Designing a minibinder against a DUF2442 domain-containing protein

The starting design is a helical minibinder of 66 residues that lays its first helix across the target, a DUF2442 domain-containing protein. Nothing here is measured: all structures and effects on binding are computed.

Target sequence: MSSLVSKVRVARAEKVRVTHEELIVDLVDGRTVTVPVQWYPRLANGTPAERRHWRLIGRGEGIHWPDLDEDIGVEDLLAGRPSGESRTSLQRWLKSRRALANTRMQPPRREPRVRGGHRGARG

Starting binder sequence: MNKEEKERFVKRFRFALHAYLPEYVPKVKTMKDVIKVYLKFKKDKKFMKTLEELKDKIEEEIKKLQ

Modelled complex:
Amino acid sequence: MSSLVSKVRVARAEKVRVTHEELIVDLVDGRTVTVPVQWYPRLANGTPAERRHWRLIGRGEGIHWPDLDEDIGVEDLLAGRPSGESRTSLQRWLKSRRALANTRMQPPRREPRVRGGHRGARG
Amino acid sequence: MNKEEKERFVKRFRFALHAYLPEYVPKVKTMKDVIKVYLKFKKDKKFMKTLEELKDKIEEEIKKLQ
Repeated sequence: MSSLVSKVRVARAEKVRVTHEELIVDLVDGRTVTVPVQWYPRLANGTPAERRHWRLIGRGEGIHWPDLDEDIGVEDLLAGRPSGESRTSLQRWLKSRRALANTRMQPPRREPRVRGGHRGARG
Repeated sequence: MNKEEKERFVKRFRFALHAYLPEYVPKVKTMKDVIKVYLKFKKDKKFMKTLEELKDKIEEEIKKLQ
């Protein structure tokens, strides 16, 4: 059983879902592991689109979220290990993220429509 | 990158490494180790394909050493 056991011993993610409250990971071997999303504060802070934008790395041994710069190992999930990120690192990331959100979320500046007397086909 | 960003990147690289070069995983603990292994296997097309976006960040870090 050594080679097949070795493959099963290295647990790999196949599919990942993130809800408001949970990270749900289906493994290649048929198991599903579910943990609270709060274990990974970067995921908890992500938008639905950012949470959905995940990629498998190491053939599913790790999961990477590019927009959040977060990595979660399947072995860590199975061992019940939450994020090990320090409070200082998280606060730095949150500050940087808030600055990016302000840039993306600022409404366009409204210009007066009377400028230049410009006219569409109907005025 | 700050110290903790480097640690996360090293962890990410170790996932990719374990899939293709598992004997090197214990040798990679720092960003300098990542660069060393990357340069050693830079011409290995299969390994490089697995690295994908990791390549760009590693090349950035190499440029900082220049």

At the centre of the interface, binder F15 rests on target I57, E61, G62, I72 and G73, all in strands. Binder R12 hydrogen-bonds to target H64 and forms salt bridges with target D69 and D71. Toward the start of the helix, binder E4 touches target S86 and S89, while binder R8 and K11 pair with target E85 and D76, respectively. At the other end, binder H18 hydrogen-bonds to target E61, and binder A19 lies against the target loop at G58 and R59. From helix 4, binder E53 pairs with target R55.

1. How does R12D change affinity for the target? It probably lowers it, so the starting sequence remains the working design. Arginine lies along target I57 and H64 and brings a positive charge to target D69 and D71. With aspartate, the binder has no reliable placement, plausibly because a short acid cannot span that surface and faces like charges.

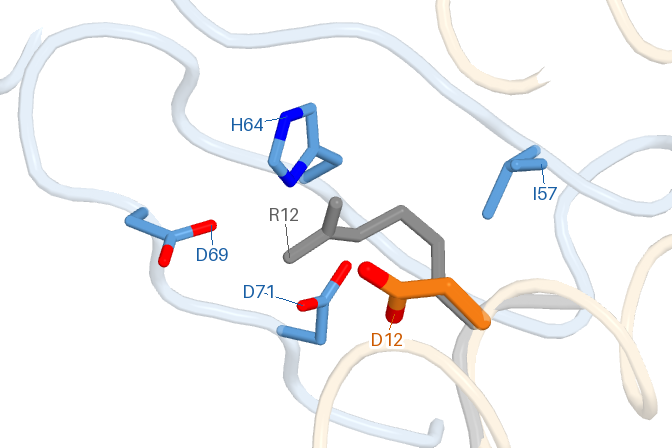
R12D is overlaid on the earlier pose, with the old side chain gray, the new one orange, and target I57, H64, D69 and D71 blue. The close-ups each come from a single predicted structure, whose polar contacts are dashed; only those that persist from model to model count as bonds in the text.

2. Does E4D/F15L/Y20N compromise binding? No, it is predicted to strengthen it, and all three substitutions enter the working design. Binder D4 gives up target S86, keeps S89 and gains a salt bridge to target R92. The smaller but still nonpolar L15 retains target I57, G62 and G73 while releasing E61 and I72. Binder Y20 only grazes target R59, and N20 has no lasting partner. The new charge pair or leucine's fit may help, but this round cannot separate them.

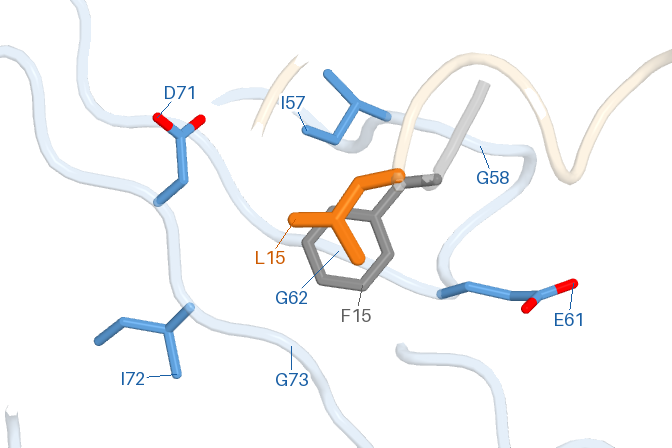
F15L is shown among target I57, E61, G62, I72 and G73.

3. Does A16E reduce how well the binder holds onto the target? No, the modelled hold becomes firmer, and E16 is kept. Alanine just brushes target G58, whereas glutamate lies against target I57 and hydrogen-bonds to the G58 backbone, so its longer reach may explain the gain. Meanwhile, binder E53 settles against target R55, and binder R12 moves near that same positive residue and loses its bridge to target D69.

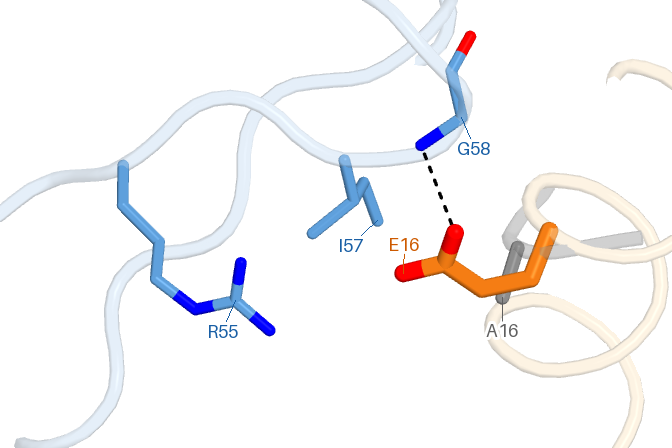
A16E is shown beside target R55, I57 and G58.

4. What does L15Q do to affinity? It probably lowers it sharply, and leucine stays. Binder L15 covers target I57 and G62, while the glutamine variant finds no convincing way to dock. A polar amide is likely a poor match for a patch formed by isoleucine and glycine, where it would shed water with little in return.

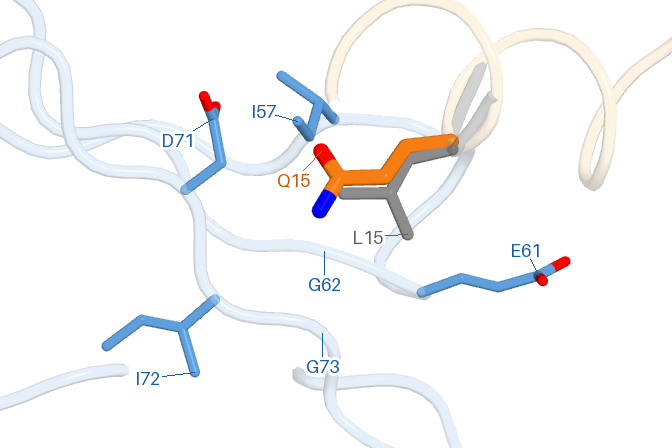
L15Q is overlaid on the earlier pose near target I57, G62 and G73.

5. Does R8Q compromise binding? Yes, predicted binding is badly compromised, and R8 stays. This binder arginine forms a salt bridge with target E85 while lying against the like-charged target R42. Glutamine would remove that repulsion, yet no dependable complex emerges, suggesting that arginine's reach and charge pairing outweigh the cost of its positive neighbour.

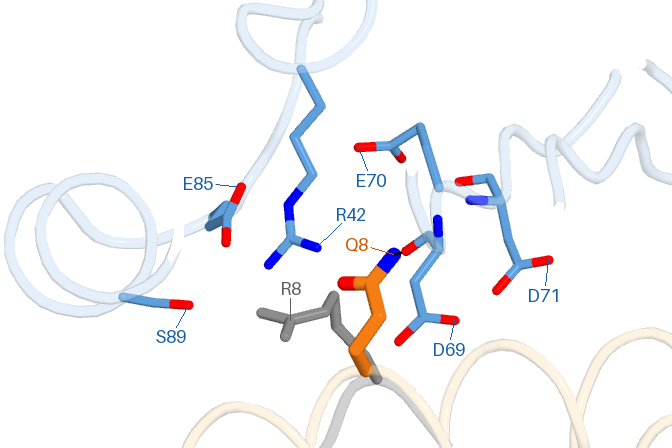
R8Q is shown with target R42, D69, E70 and E85.

6. Does L15N/H18Y/E53D loosen the binder's hold? Yes, the computed hold is far weaker, and the set is dropped. In the working design, binder L15 covers target I57 and G62, binder H18 hydrogen-bonds to target E61, and binder E53 pairs with target R55. The replacements cannot be placed with confidence. A polar amide at position 15 echoes round 4, though the bulkier tyrosine or shorter acid could also contribute.

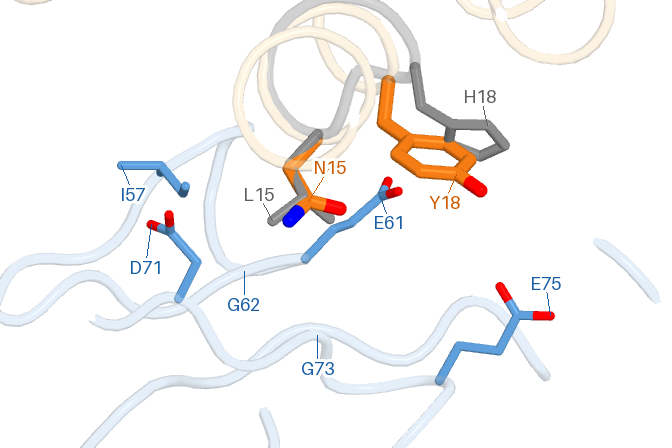
L15N and H18Y are shown with target I57, E61, G62 and G73.

7. How does R8T/A19W/E53Q change affinity? It probably lowers it greatly, so the working design stands. Neutral side chains at binder positions 8 and 53 cannot keep the salt bridges to target E85 and R55. Tryptophan also puts a large ring where alanine fits against target G58 and R59. The variant's docking is uncertain, and lost charges, crowding or both may be responsible.

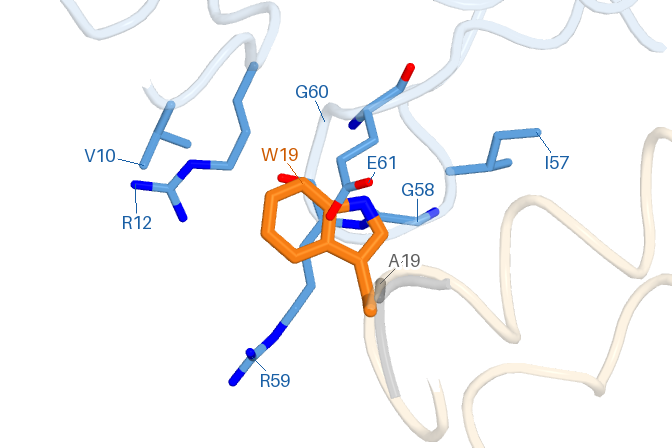
A19W is overlaid on the earlier pose beside target G58, R59 and G60.

8. Does D4E/R12E/E53K impair binding? Yes, it is expected to impair it severely, and none of it is kept. Binder D4, which pairs with target R92, merely lengthens, but the other substitutions reverse charges. Binder E12 would face target D71, and binder K53 would face target R55. Turning these attractions into repulsions may be why no clear bound arrangement appears.

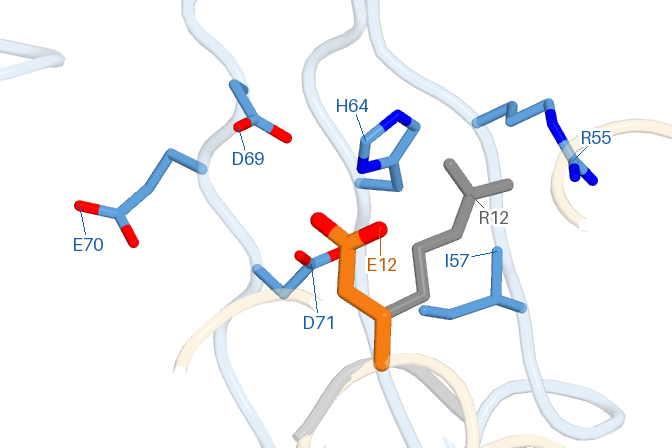
R12E is overlaid on the earlier pose near target R55, H64, D69 and D71.

9. Does R12G/E16Q/A19L reduce the hold on the target? Yes, the predicted hold is greatly reduced, and the variant is set aside. Glycine removes the side chain that engages target I57, H64 and D71, and it tends to destabilize helices. Glutamine alters the group bonded to the target G58 backbone, while leucine adds bulk by the same loop. Without a trustworthy complex, the loss of binder R12 is only the leading suspect.

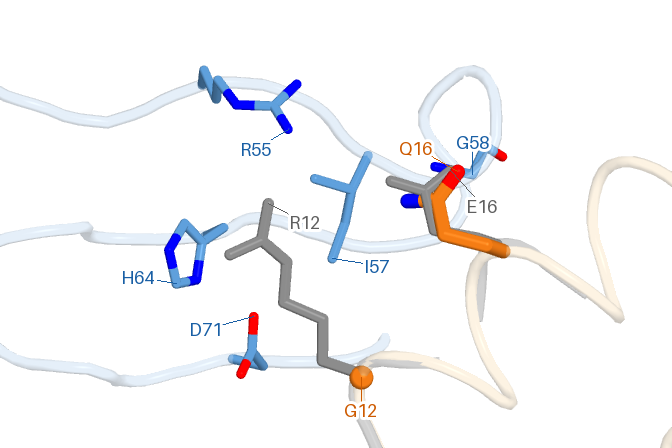
R12G and E16Q are overlaid on the earlier pose near target I57, G58, H64 and D71.

10. How does N2W/R8D/K11N affect affinity? It probably lowers it steeply, leaving the working design as it is. Binder N2, in a loop, only skims target R92, binder R8 pairs with target E85, and binder K11 now hydrogen-bonds to the target D71 backbone. The new contacts are unresolved. Aspartate would likely repel target E85, and asparagine may fall short of the backbone, but neither effect is tested alone.

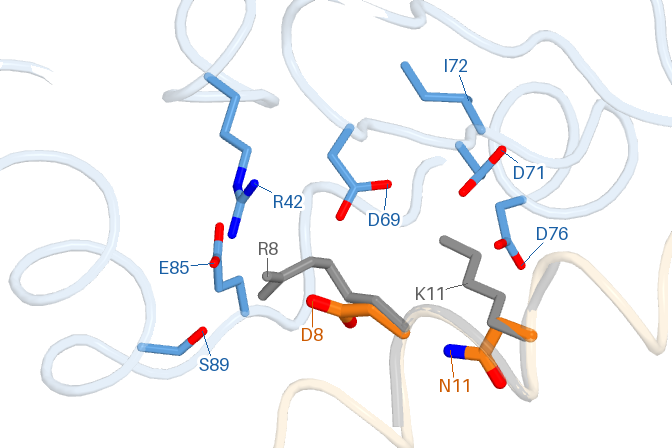
R8D and K11N are overlaid on the earlier pose near target R42, D71, D76 and E85.

11. Does D4E/L15F compromise binding? Yes, modelled binding is weaker, and the pair is not adopted. Binder E4 trades the salt bridge with target R92 for hydrogen bonds to the side chain and backbone of target S86. Phenylalanine keeps target I57 and G62 and adds E61 and G73, but binder R8 and E53 no longer nestle against target R42 and R55. The larger ring may shift the binder, gaining local contact at a cost elsewhere.

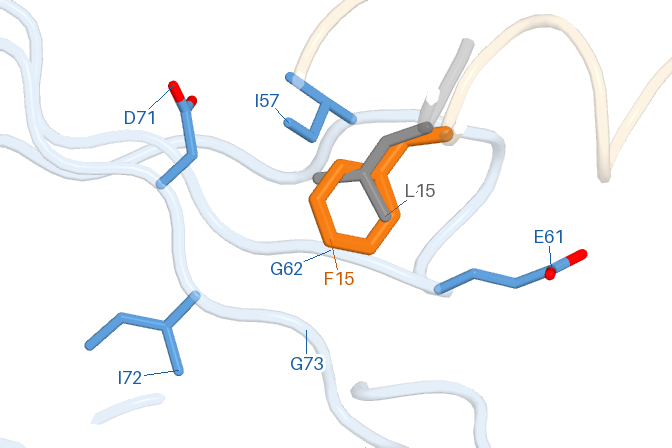
L15F is shown among target I57, E61, G62 and G73.

12. Does D4E/A19S weaken the binder's hold? No, the predicted hold becomes much firmer, and both substitutions join the working design. Binder E4 again exchanges target R92 for hydrogen bonds to target S86. Where alanine simply rests on the target loop, binder S19 hydrogen-bonds to the G58 backbone, and binder E16 loses its own bond there. Binder K46 also leaves the like-charged target R59, and binder E53 sits less snugly on target R55. Small hydroxyls and acids both suit exposed loop backbone, but neither substitution can take sole credit.

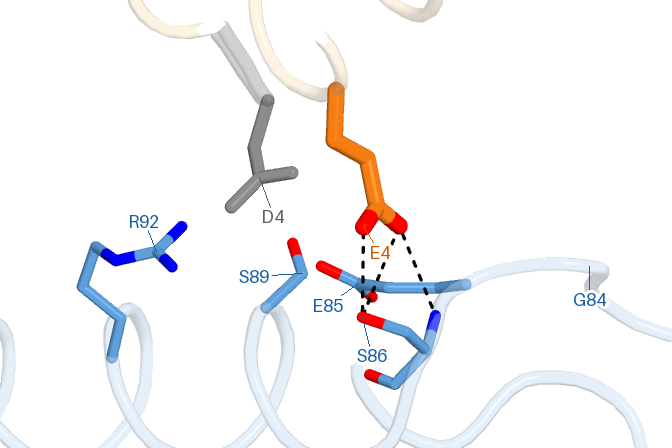
D4E is shown with target S86, S89 and R92.

13. How does R12K/L15F/S19V change affinity? It probably lowers it by a wide margin, and the set is discarded. No credible placement emerges, so the causes are inferred. Lysine keeps the charge but lacks the flat, branched tip that arginine offers target H64 and D71. Phenylalanine adds bulk over target I57 and G62, and valine has no hydroxyl for target G58.

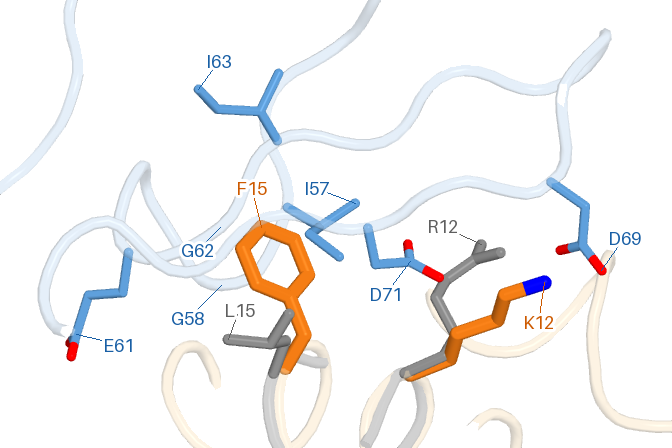
L15F and R12K are overlaid on the earlier pose near target I57, G62, D69 and D71.

14. Does R12I compromise binding? Yes, computed binding suffers heavily, and arginine stays. Binder R12 hydrogen-bonds to target H64 and pairs with target D71. Isoleucine can do neither, and the variant's position on the target is left uncertain. Together with round 1, this suggests that the site needs reach, positive charge and hydrogen-bond donors.

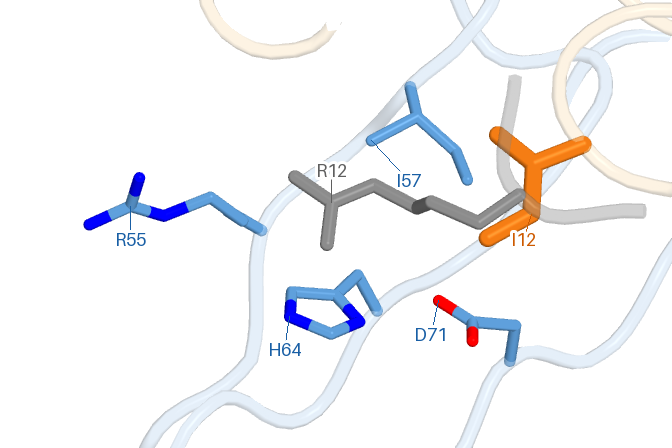
R12I is shown with target R55, I57, H64 and D71.

15. Does E4D/S19A/P22S reduce the hold on the target? No, the expected hold is about the same, and the working design is retained. Binder D4 still hydrogen-bonds to target S86 and touches S89, though the backbone bond goes. Alanine loses the bond to target G58 and only brushes the loop. Binder position 22, in helix 2, makes no consistent contact as proline or serine. The contacts do not explain why undoing round 12 costs so little alongside P22S.

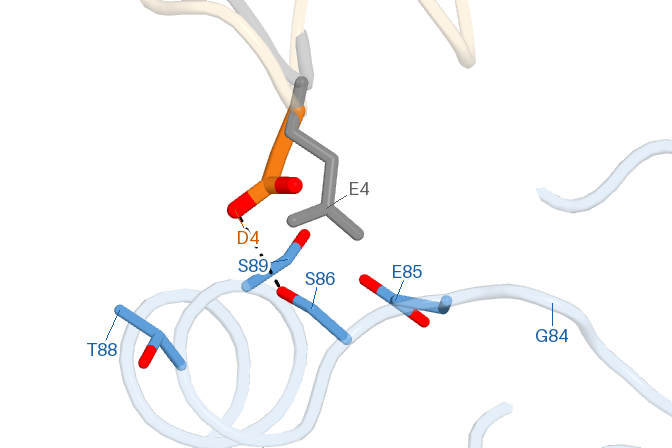
E4D is shown with target S86, T88 and S89.

16. What does S19A/P22S do to affinity? It probably leaves it about unchanged, and the pair is not taken up. Alanine replaces the hydrogen bond to target G58 with simple packing, while binder position 22 again has no steady partner. Unless P22S compensates indirectly, the serine hydroxyl at position 19 appears dispensable.

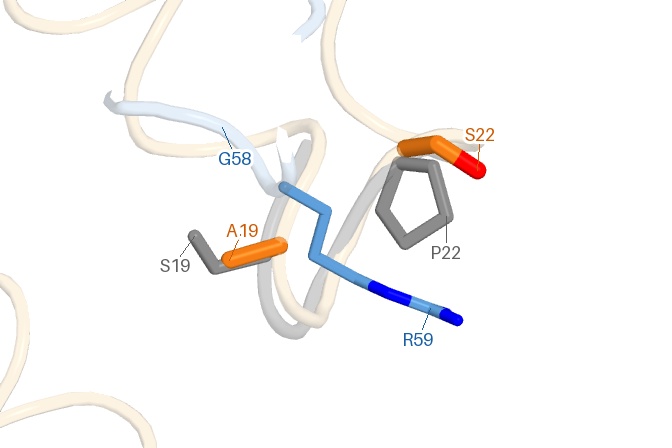
S19A and P22S are shown with target G58 and R59.

The best design is the one from round 12. It differs from the start by F15L/A16E/A19S/Y20N and is predicted to bind far better, with a confidently modelled interface.

Final binder sequence: MNKEEKERFVKRFRLELHSNLPEYVPKVKTMKDVIKVYLKFKKDKKFMKTLEELKDKIEEEIKKLQ

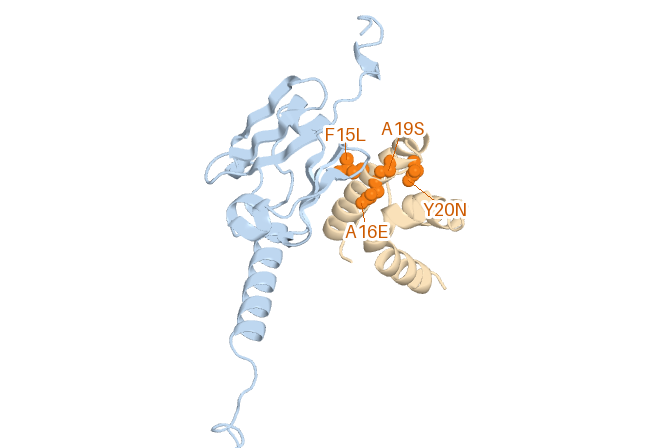
The whole final complex shows the target in pale blue, the binder in pale orange, and side chains that differ from the start as orange spheres.

The predictions favor a helix anchored by binder positions 8, 12 and 15, each sensitive to a single substitution. Arginine suits position 8, where it finally pairs with target E70 and E85, and position 12, where it engages target H64 and D71. Position 15 calls for a nonpolar side chain over target I57, G62 and G73. Designs with leucine there fare better than those with phenylalanine, although that swap is never made alone.

Around this core, the predictions favor glutamate over alanine at binder position 16, and accept either acid at 4 and a small serine or alanine at 19. Binder K11, H18 and E53 supply polar contacts to target D71, E61 and R55, though their separate worth is untested. The clearest things to avoid are replacing either arginine and making position 15 polar. Bulk at 19 and a positive charge at 53 also look unfavorable, but only on the evidence of combined substitutions.